How can a small helical protein cover a greasy patch that has charged residues beside it? That was the problem posed by the ELMO domain of mouse Engulfment and cell motility protein 2, where a largely helical site mixed leucines, isoleucines and alanines with acidic side chains.

Target sequence: AQRDIIFELRRIAFDAESDPSNVPGSGTEKRKAMYTKDYKMLGFTNHINPALDFTQTPPGMLALDNMLYLAKVHQDTYIRIVLENSSREDKHECPFGRSAIELTKMLCEILQVGELPNEGRNDYHPMFFTHDRAFEELFGICIQLLNKTWKEMRATAEDFNKVMQVVREQITRAL

Starting binder: SEELARARAPLGFVRLRRKIRRLIRALLGDGSEEEYLAELAAEDEADEALEERLRREIYRLRRR

In silico complex, binder last:
Amino acid sequence: AQRDIIFELRRIAFDAESDPSNVPGSGTEKRKAMYTKDYKMLGFTNHINPALDFTQTPPGMLALDNMLYLAKVHQDTYIRIVLENSSREDKHECPFGRSAIELTKMLCEILQVGELPNEGRNDYHPMFFTHDRAFEELFGICIQLLNKTWKEMRATAEDFNKVMQVVREQITRAL
Amino acid sequence: SEELARARAPLGFVRLRRKIRRLIRALLGDGSEEEYLAELAAEDEADEALEERLRREIYRLRRR
């Protein structure tokens, strides 16, 4: 499931074939290199197996769902953010995948999602995802704010936590 | 009681939805997205009524 979603995110961003067999003469090493490059351009930390970026819960699958929702429902916004950063070969690209994961975690903290009454970790999950998708819409607004803040600060990878703190302060002030 | 606990879970989710909508409205501001903001306000009005009913049900159960 995670692998399929990550393939879809790649396909939407780069208009790439979902099946590498469409690249004549591609061997296993060339296919791995192609996927690794795309996953790096998407901003995942693990370029070889980006599903590993989602093993920590929270945010786990919430982050991946947020990314997929953005890519499908607000496709132009998703494509713009990814291409704007992935076409850069300088130190100022904002890593979309890493940012999406950390932002989802931040939103869960701010909203105190883990403090809701439940008998298990998933009791509130279906209601949360199947209703009006407001959490995913909030994510989309905040990931754009993050991307804008990154650019305004002229951030590099060393600045990642600093940018996240600025974004957290902006979101909490809006409460 | 088990009945009281079951009544409290929906209240928590309604409050979360309302908090999310308030945050969306604050972050988008006043001018763009008027149709979307109107939709959020309508949904929140319905959830306000639901929250009030859930709170009253919880109060009633506590008095038993």

Every structure and outcome here was computed by a predictive model, and nothing was measured at the bench. The binder had two helices and 64 residues, so every residue numbered above 100 belongs to the target. Each design was made from the best one so far, the parent sequence, and compared with it.

## Design 1

We began with arginine in place of Ala5, valine in place of Leu23, methionine in place of Ile24 and valine in place of Ala46. Leu23 had touched the target's Leu138, Ile171, Ala174 and Leu175, and Ile24 its Ala134, Leu138 and Ile141. Neither alanine had a lasting partner.

Predicted binding was essentially unchanged, and the parent sequence stayed. The binder shifted: Val23 reached only Leu138 and Leu175, Met24 traded Ala134 for Glu137, and Arg5 made a backbone hydrogen bond with Tyr124. Gains and losses may have cancelled.

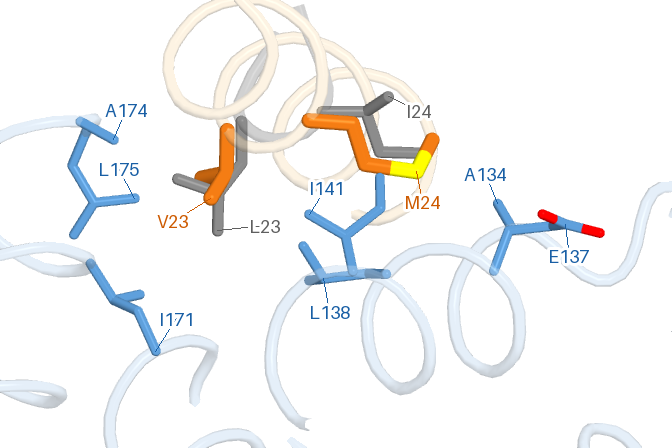
Valine in place of Leu23 and methionine in place of Ile24, with old side chains gray, new ones orange, and target residues including Leu138 and Ile141 blue. These views use one predicted model apiece and draw its polar contacts as dashes; the text follows the consensus of the predictions, so the two can differ.

## Design 2

Next came glutamine in place of Leu16, again with valine in place of Leu23 and methionine in place of Ile24. Leu16 had nestled against Leu111, Val113 and Phe128.

This design was inferior by the score. Gln16 hydrogen-bonded to the backbone of Leu111 and touched Met127. Since the other two mutations had been tolerated in design 1, the loss of leucine's nonpolar contacts was the likeliest cost.

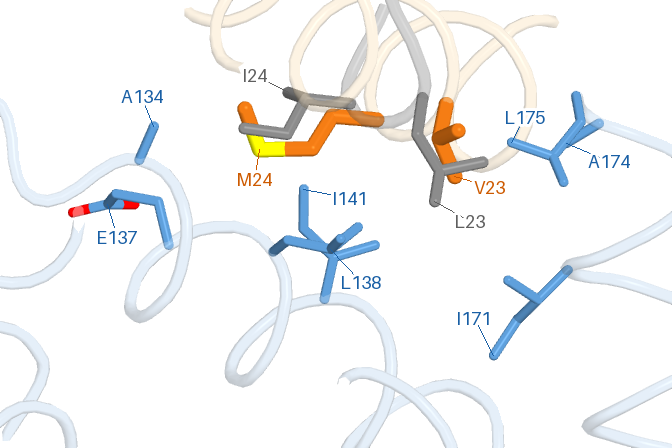
Valine in place of Leu23 and methionine in place of Ile24, beside target Glu137, Leu138 and Leu175.

## Design 3

This design had arginine in place of Ala5, aspartate in place of Leu16 and valine in place of Leu23. Both leucines had lain on nonpolar target residues, while Ala5 had been free.

Predicted binding was far weaker. The binder could not be placed reliably, so there were no contacts to interpret. A charge facing Leu111 and Val113 may have been costly in this setting.

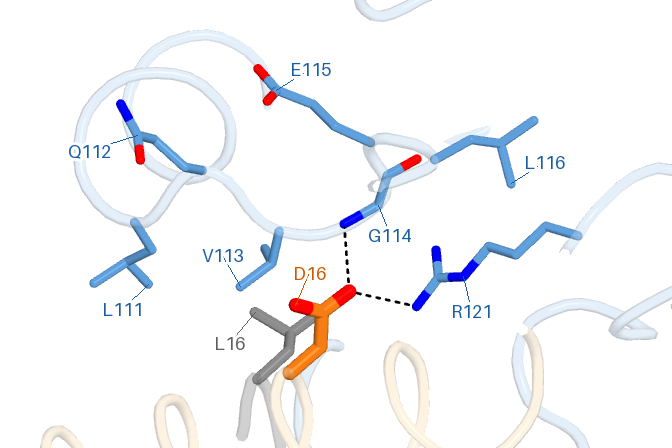
Aspartate in place of Leu16, with target Leu111, Val113 and Glu115.

## Design 4

Here we had arginine in place of Pro10, alanine in place of Phe13, valine in place of Leu23 and, in the loop, aspartate in place of Glu33. Phe13 had touched Leu116 and Met127, and Leu23 the patch around Leu138. The other two had no regular partners.

The predicted effect was positive, and this became the parent sequence. Ala13 met Pro126, Val23 kept Leu138 and Leu175, and the binder's Glu2 and Ala9 reached Tyr124. Arg10 and Asp33 stayed off the target. Removing proline may have steadied the first helix, but no mutation could be credited alone.

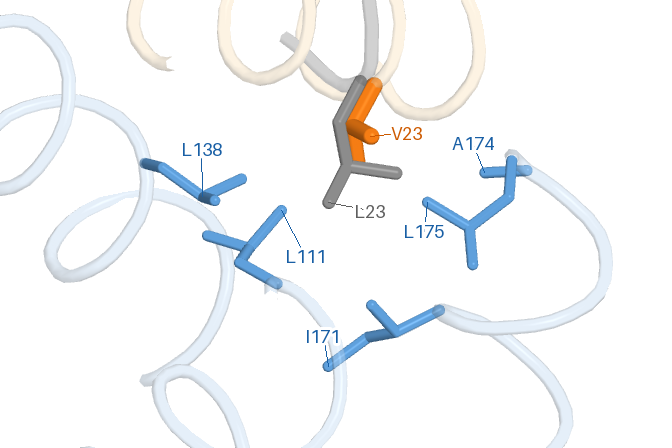
Valine in place of Leu23, among target Leu138, Ile171, Ala174 and Leu175.

## Design 5

The mutations were phenylalanine in place of Ala13, aspartate in place of Leu16, methionine in place of Ile24 and valine in place of Ala46. Ala13 had touched Pro126; Leu16, Leu111 and Val113; Ile24, Glu137, Leu138 and Ile141; and Ala46, nothing consistently.

Together they were expected to hurt. Phe13 met Met127 and Thr130, Met24 kept isoleucine's partners, and Asp16 touched Val113 and Met127 while hydrogen-bonding to the Gly114 backbone. Positions 16 and 20 both lost Leu111, which may have contributed.

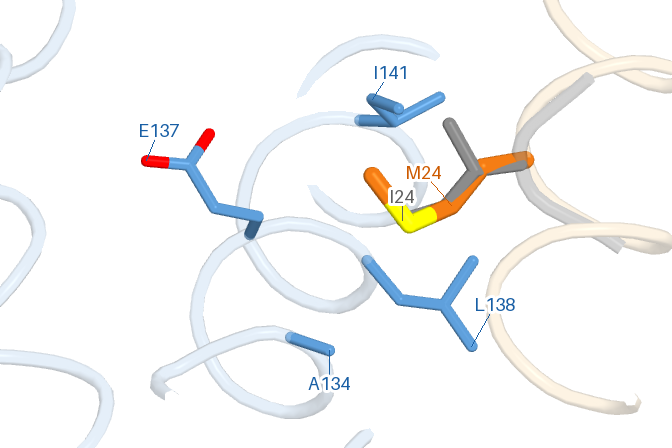
Methionine in place of Ile24, near target Glu137, Leu138 and Ile141.

## Design 6

Methionine in place of Ile24 was paired with valine in place of Arg25. The isoleucine had rested on Glu137, Leu138 and Ile141, whereas the arginine had no stable contact.

The predicted effect was neutral, and neither was kept. Met24 covered the same three residues and Val25 engaged none, suggesting that either nonpolar side chain could serve at position 24 here.

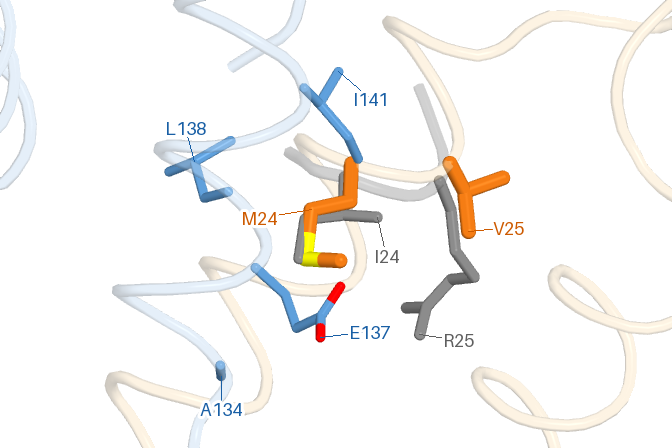
Methionine in place of Ile24 and valine in place of Arg25, with target Glu137, Leu138 and Ile141.

## Design 7

Then came phenylalanine in place of Ala13, aspartate in place of Leu16 and methionine in place of Ile24. The old residues had touched, respectively, Pro126, the Leu111 and Val113 pair, and the patch around Leu138.

Predicted binding held about level, leaving the parent sequence in place. Phe13 met Glu115, and Asp16 hydrogen-bonded to the backbones of Gly114 and Glu115, perhaps offsetting the nearby like charge. Only Val46 separated design 5 from this one, and with no steady target contact it offered no clear explanation for the difference.

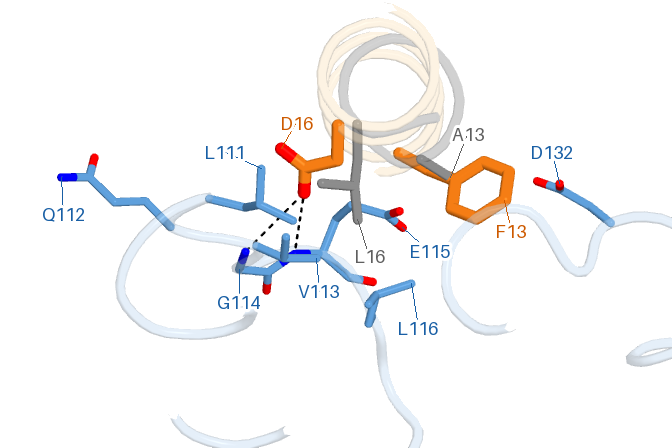
Aspartate in place of Leu16 and phenylalanine in place of Ala13, with target Val113, Gly114 and Glu115.

## Design 8

This time methionine in place of Ile24 came with histidine in place of Glu43. Ile24 had covered Glu137, Leu138 and Ile141, while Glu43, on the second helix, had sat near the similarly negative Asp132.

The pair proved superior by the score and was carried forward. His43 rested against Asp132, and Met24 kept the existing partners. Because methionine had brought no gain in design 6, relief of charge repulsion was the more plausible cause.

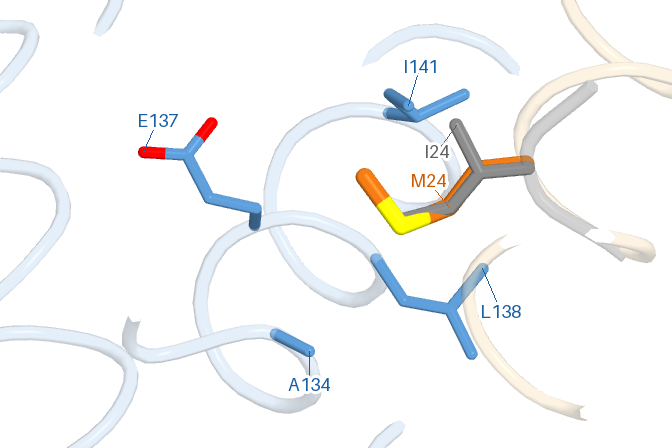
Methionine in place of Ile24, alongside target Ala134, Glu137, Leu138 and Ile141.

## Design 9

We then had histidine in place of Arg21, isoleucine in place of Leu40 and glutamate in place of Ala46. Only Arg21 had engaged the target, through a salt bridge with Asp132.

Predicted binding was stronger, and all three joined the parent sequence. His21 merely grazed Asp132 and Ala134, Ile40 and Glu46 found no partners, and the binder's Tyr36 gained contact with Ile141. The second helix may have settled more favorably, though the mutation responsible was unclear.

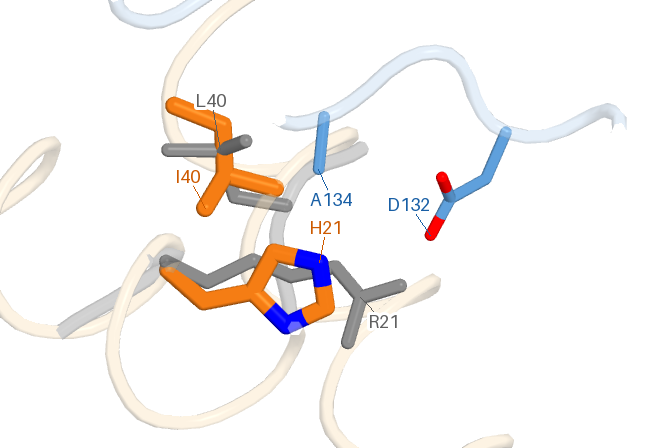
Histidine in place of Arg21 and isoleucine in place of Leu40, with target Asp132 and Ala134.

## Design 10

This design put glutamate in place of Arg10, proline in place of Asp30 and valine in place of Glu46. None of the old residues had held on to the target.

The score hardly moved, and the mutations were dropped. The new residues also lay off the interface, which probably explained why.

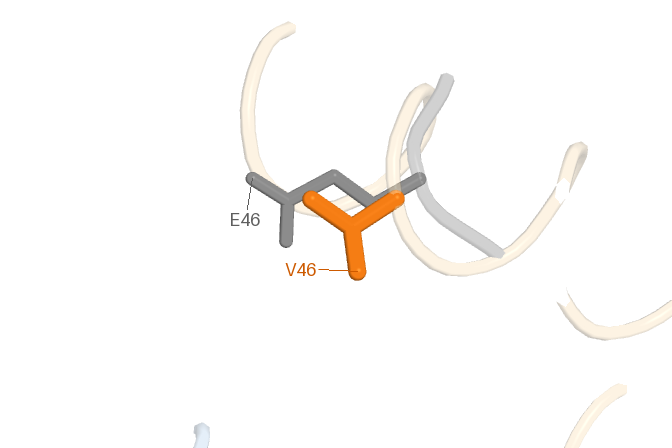
Valine in place of Glu46, with no target residue near enough to draw.

## Design 11

Proline in place of Asp30, in the loop, returned with isoleucine in place of Glu48, on the second helix. Neither acid had a steady target partner.

The pair was expected neither to help nor to hurt, and was not kept. Neither newcomer engaged the target, and the loop apparently tolerated proline.

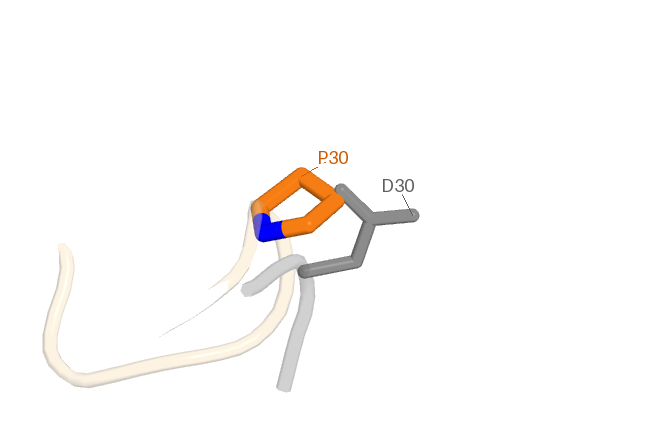
Proline in place of Asp30, too far from the target for any of its residues to appear.

## Design 12

Next were tyrosine in place of Ala13, alanine in place of Val23 and methionine in place of Leu37. Ala13 had touched Pro126, Val23 had touched Ala174 and Leu175, and Leu37 had lain outside the interface.

The predicted effect was negative. Tyr13 spread over Pro126, Met127 and Thr130, Ala23 kept valine's partners, and Met37 found none. Elsewhere Lys19 lost Leu111, Ile20 lost Phe135, and Tyr36 stopped leaning on Glu137. More bulk at 13 or less at 23 may have loosened the fit.

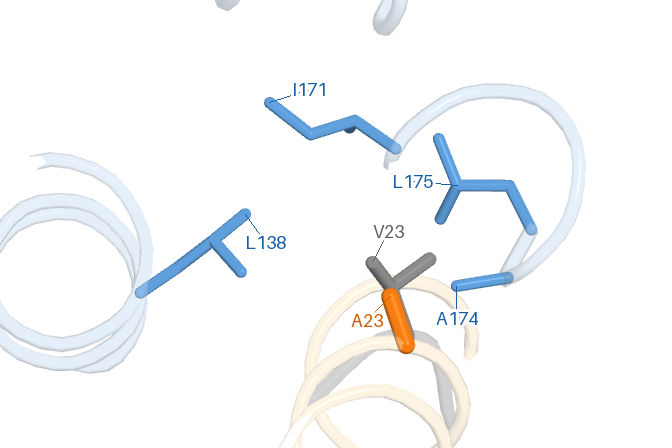
Alanine in place of Val23, near target Ala174 and Leu175.

## Design 13

Valine in place of Arg25 came with asparagine in place of Arg63. Neither arginine, one on each helix, had made lasting contact with the target.

Predicted binding was much the same, so the parent sequence stood. The replacements made no lasting contact either, suggesting that these charges mattered little.

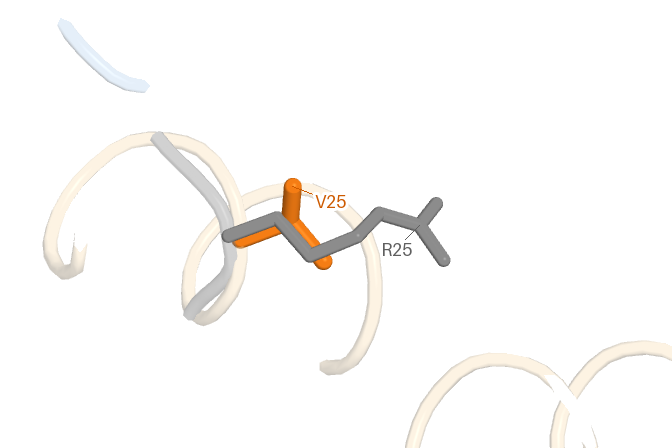
Valine in place of Arg25, with no target residue within drawing range.

## Design 14

Here the mutations were threonine in place of Gly12 and isoleucine in place of Met24. Gly12 had no regular partner, while Met24 had spanned Glu137, Leu138 and Ile141.

Predicted binding came out weaker. Thr12 stayed off the target, and Ile24 lost Glu137. Packing also lapsed between Val23 and Ala174, Leu27 and Ile171, and Tyr36 and Glu137. Flexible methionine may have suited this parent sequence better than branched isoleucine, although threonine could also have been responsible.

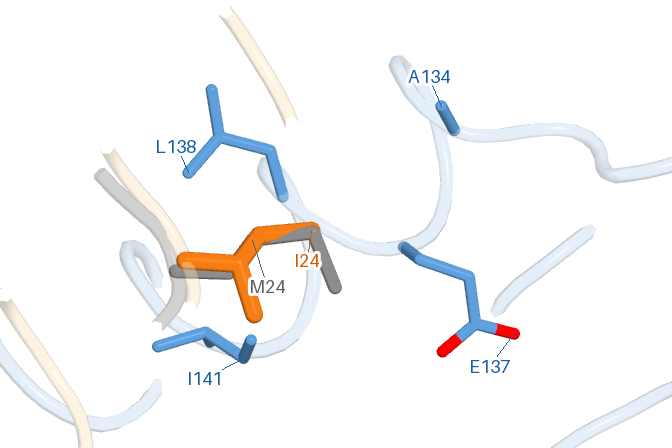
Isoleucine in place of Met24, beside target Glu137, Leu138 and Ile141.

## What the predictions favored

Design 9 was the best overall, with far stronger predicted binding than the starting binder.

Its sequence: SEELARARARLGAVRLRRKIHRVMRALLGDGSDEEYLAEIAAHDEEDEALEERLRREIYRLRRR

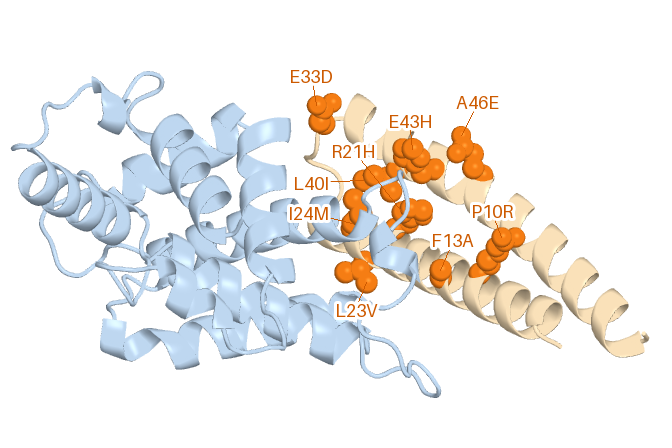
The whole final complex, with the target pale blue, the binder pale orange, and side chains that differ from the start as orange spheres.

The predictions favored a largely nonpolar face on the first helix. Leu16, Lys19 and Ile20 gathered around the target's Leu111, with Ile20 also reaching Ala134, Phe135 and Leu138. Val23, Met24, Ala26, Leu27 and Leu28 covered the surface from Ile141 to Leu175. From the second helix, Tyr36 lay on Ile141 and hydrogen-bonded to Glu137.

Because mutations came in groups, individual preferences remained inferences. They pointed to small alanine at 13, leucine at 16, a medium-sized nonpolar residue at 23, methionine at 24 and histidine at 43, while a salt bridge from 21 appeared dispensable. The choices to avoid seemed to be proline at 10, an acid at 43 beside the target's Asp132, tyrosine at 13 combined with alanine at 23, and a polar or charged residue at 16, where such designs at best broke even.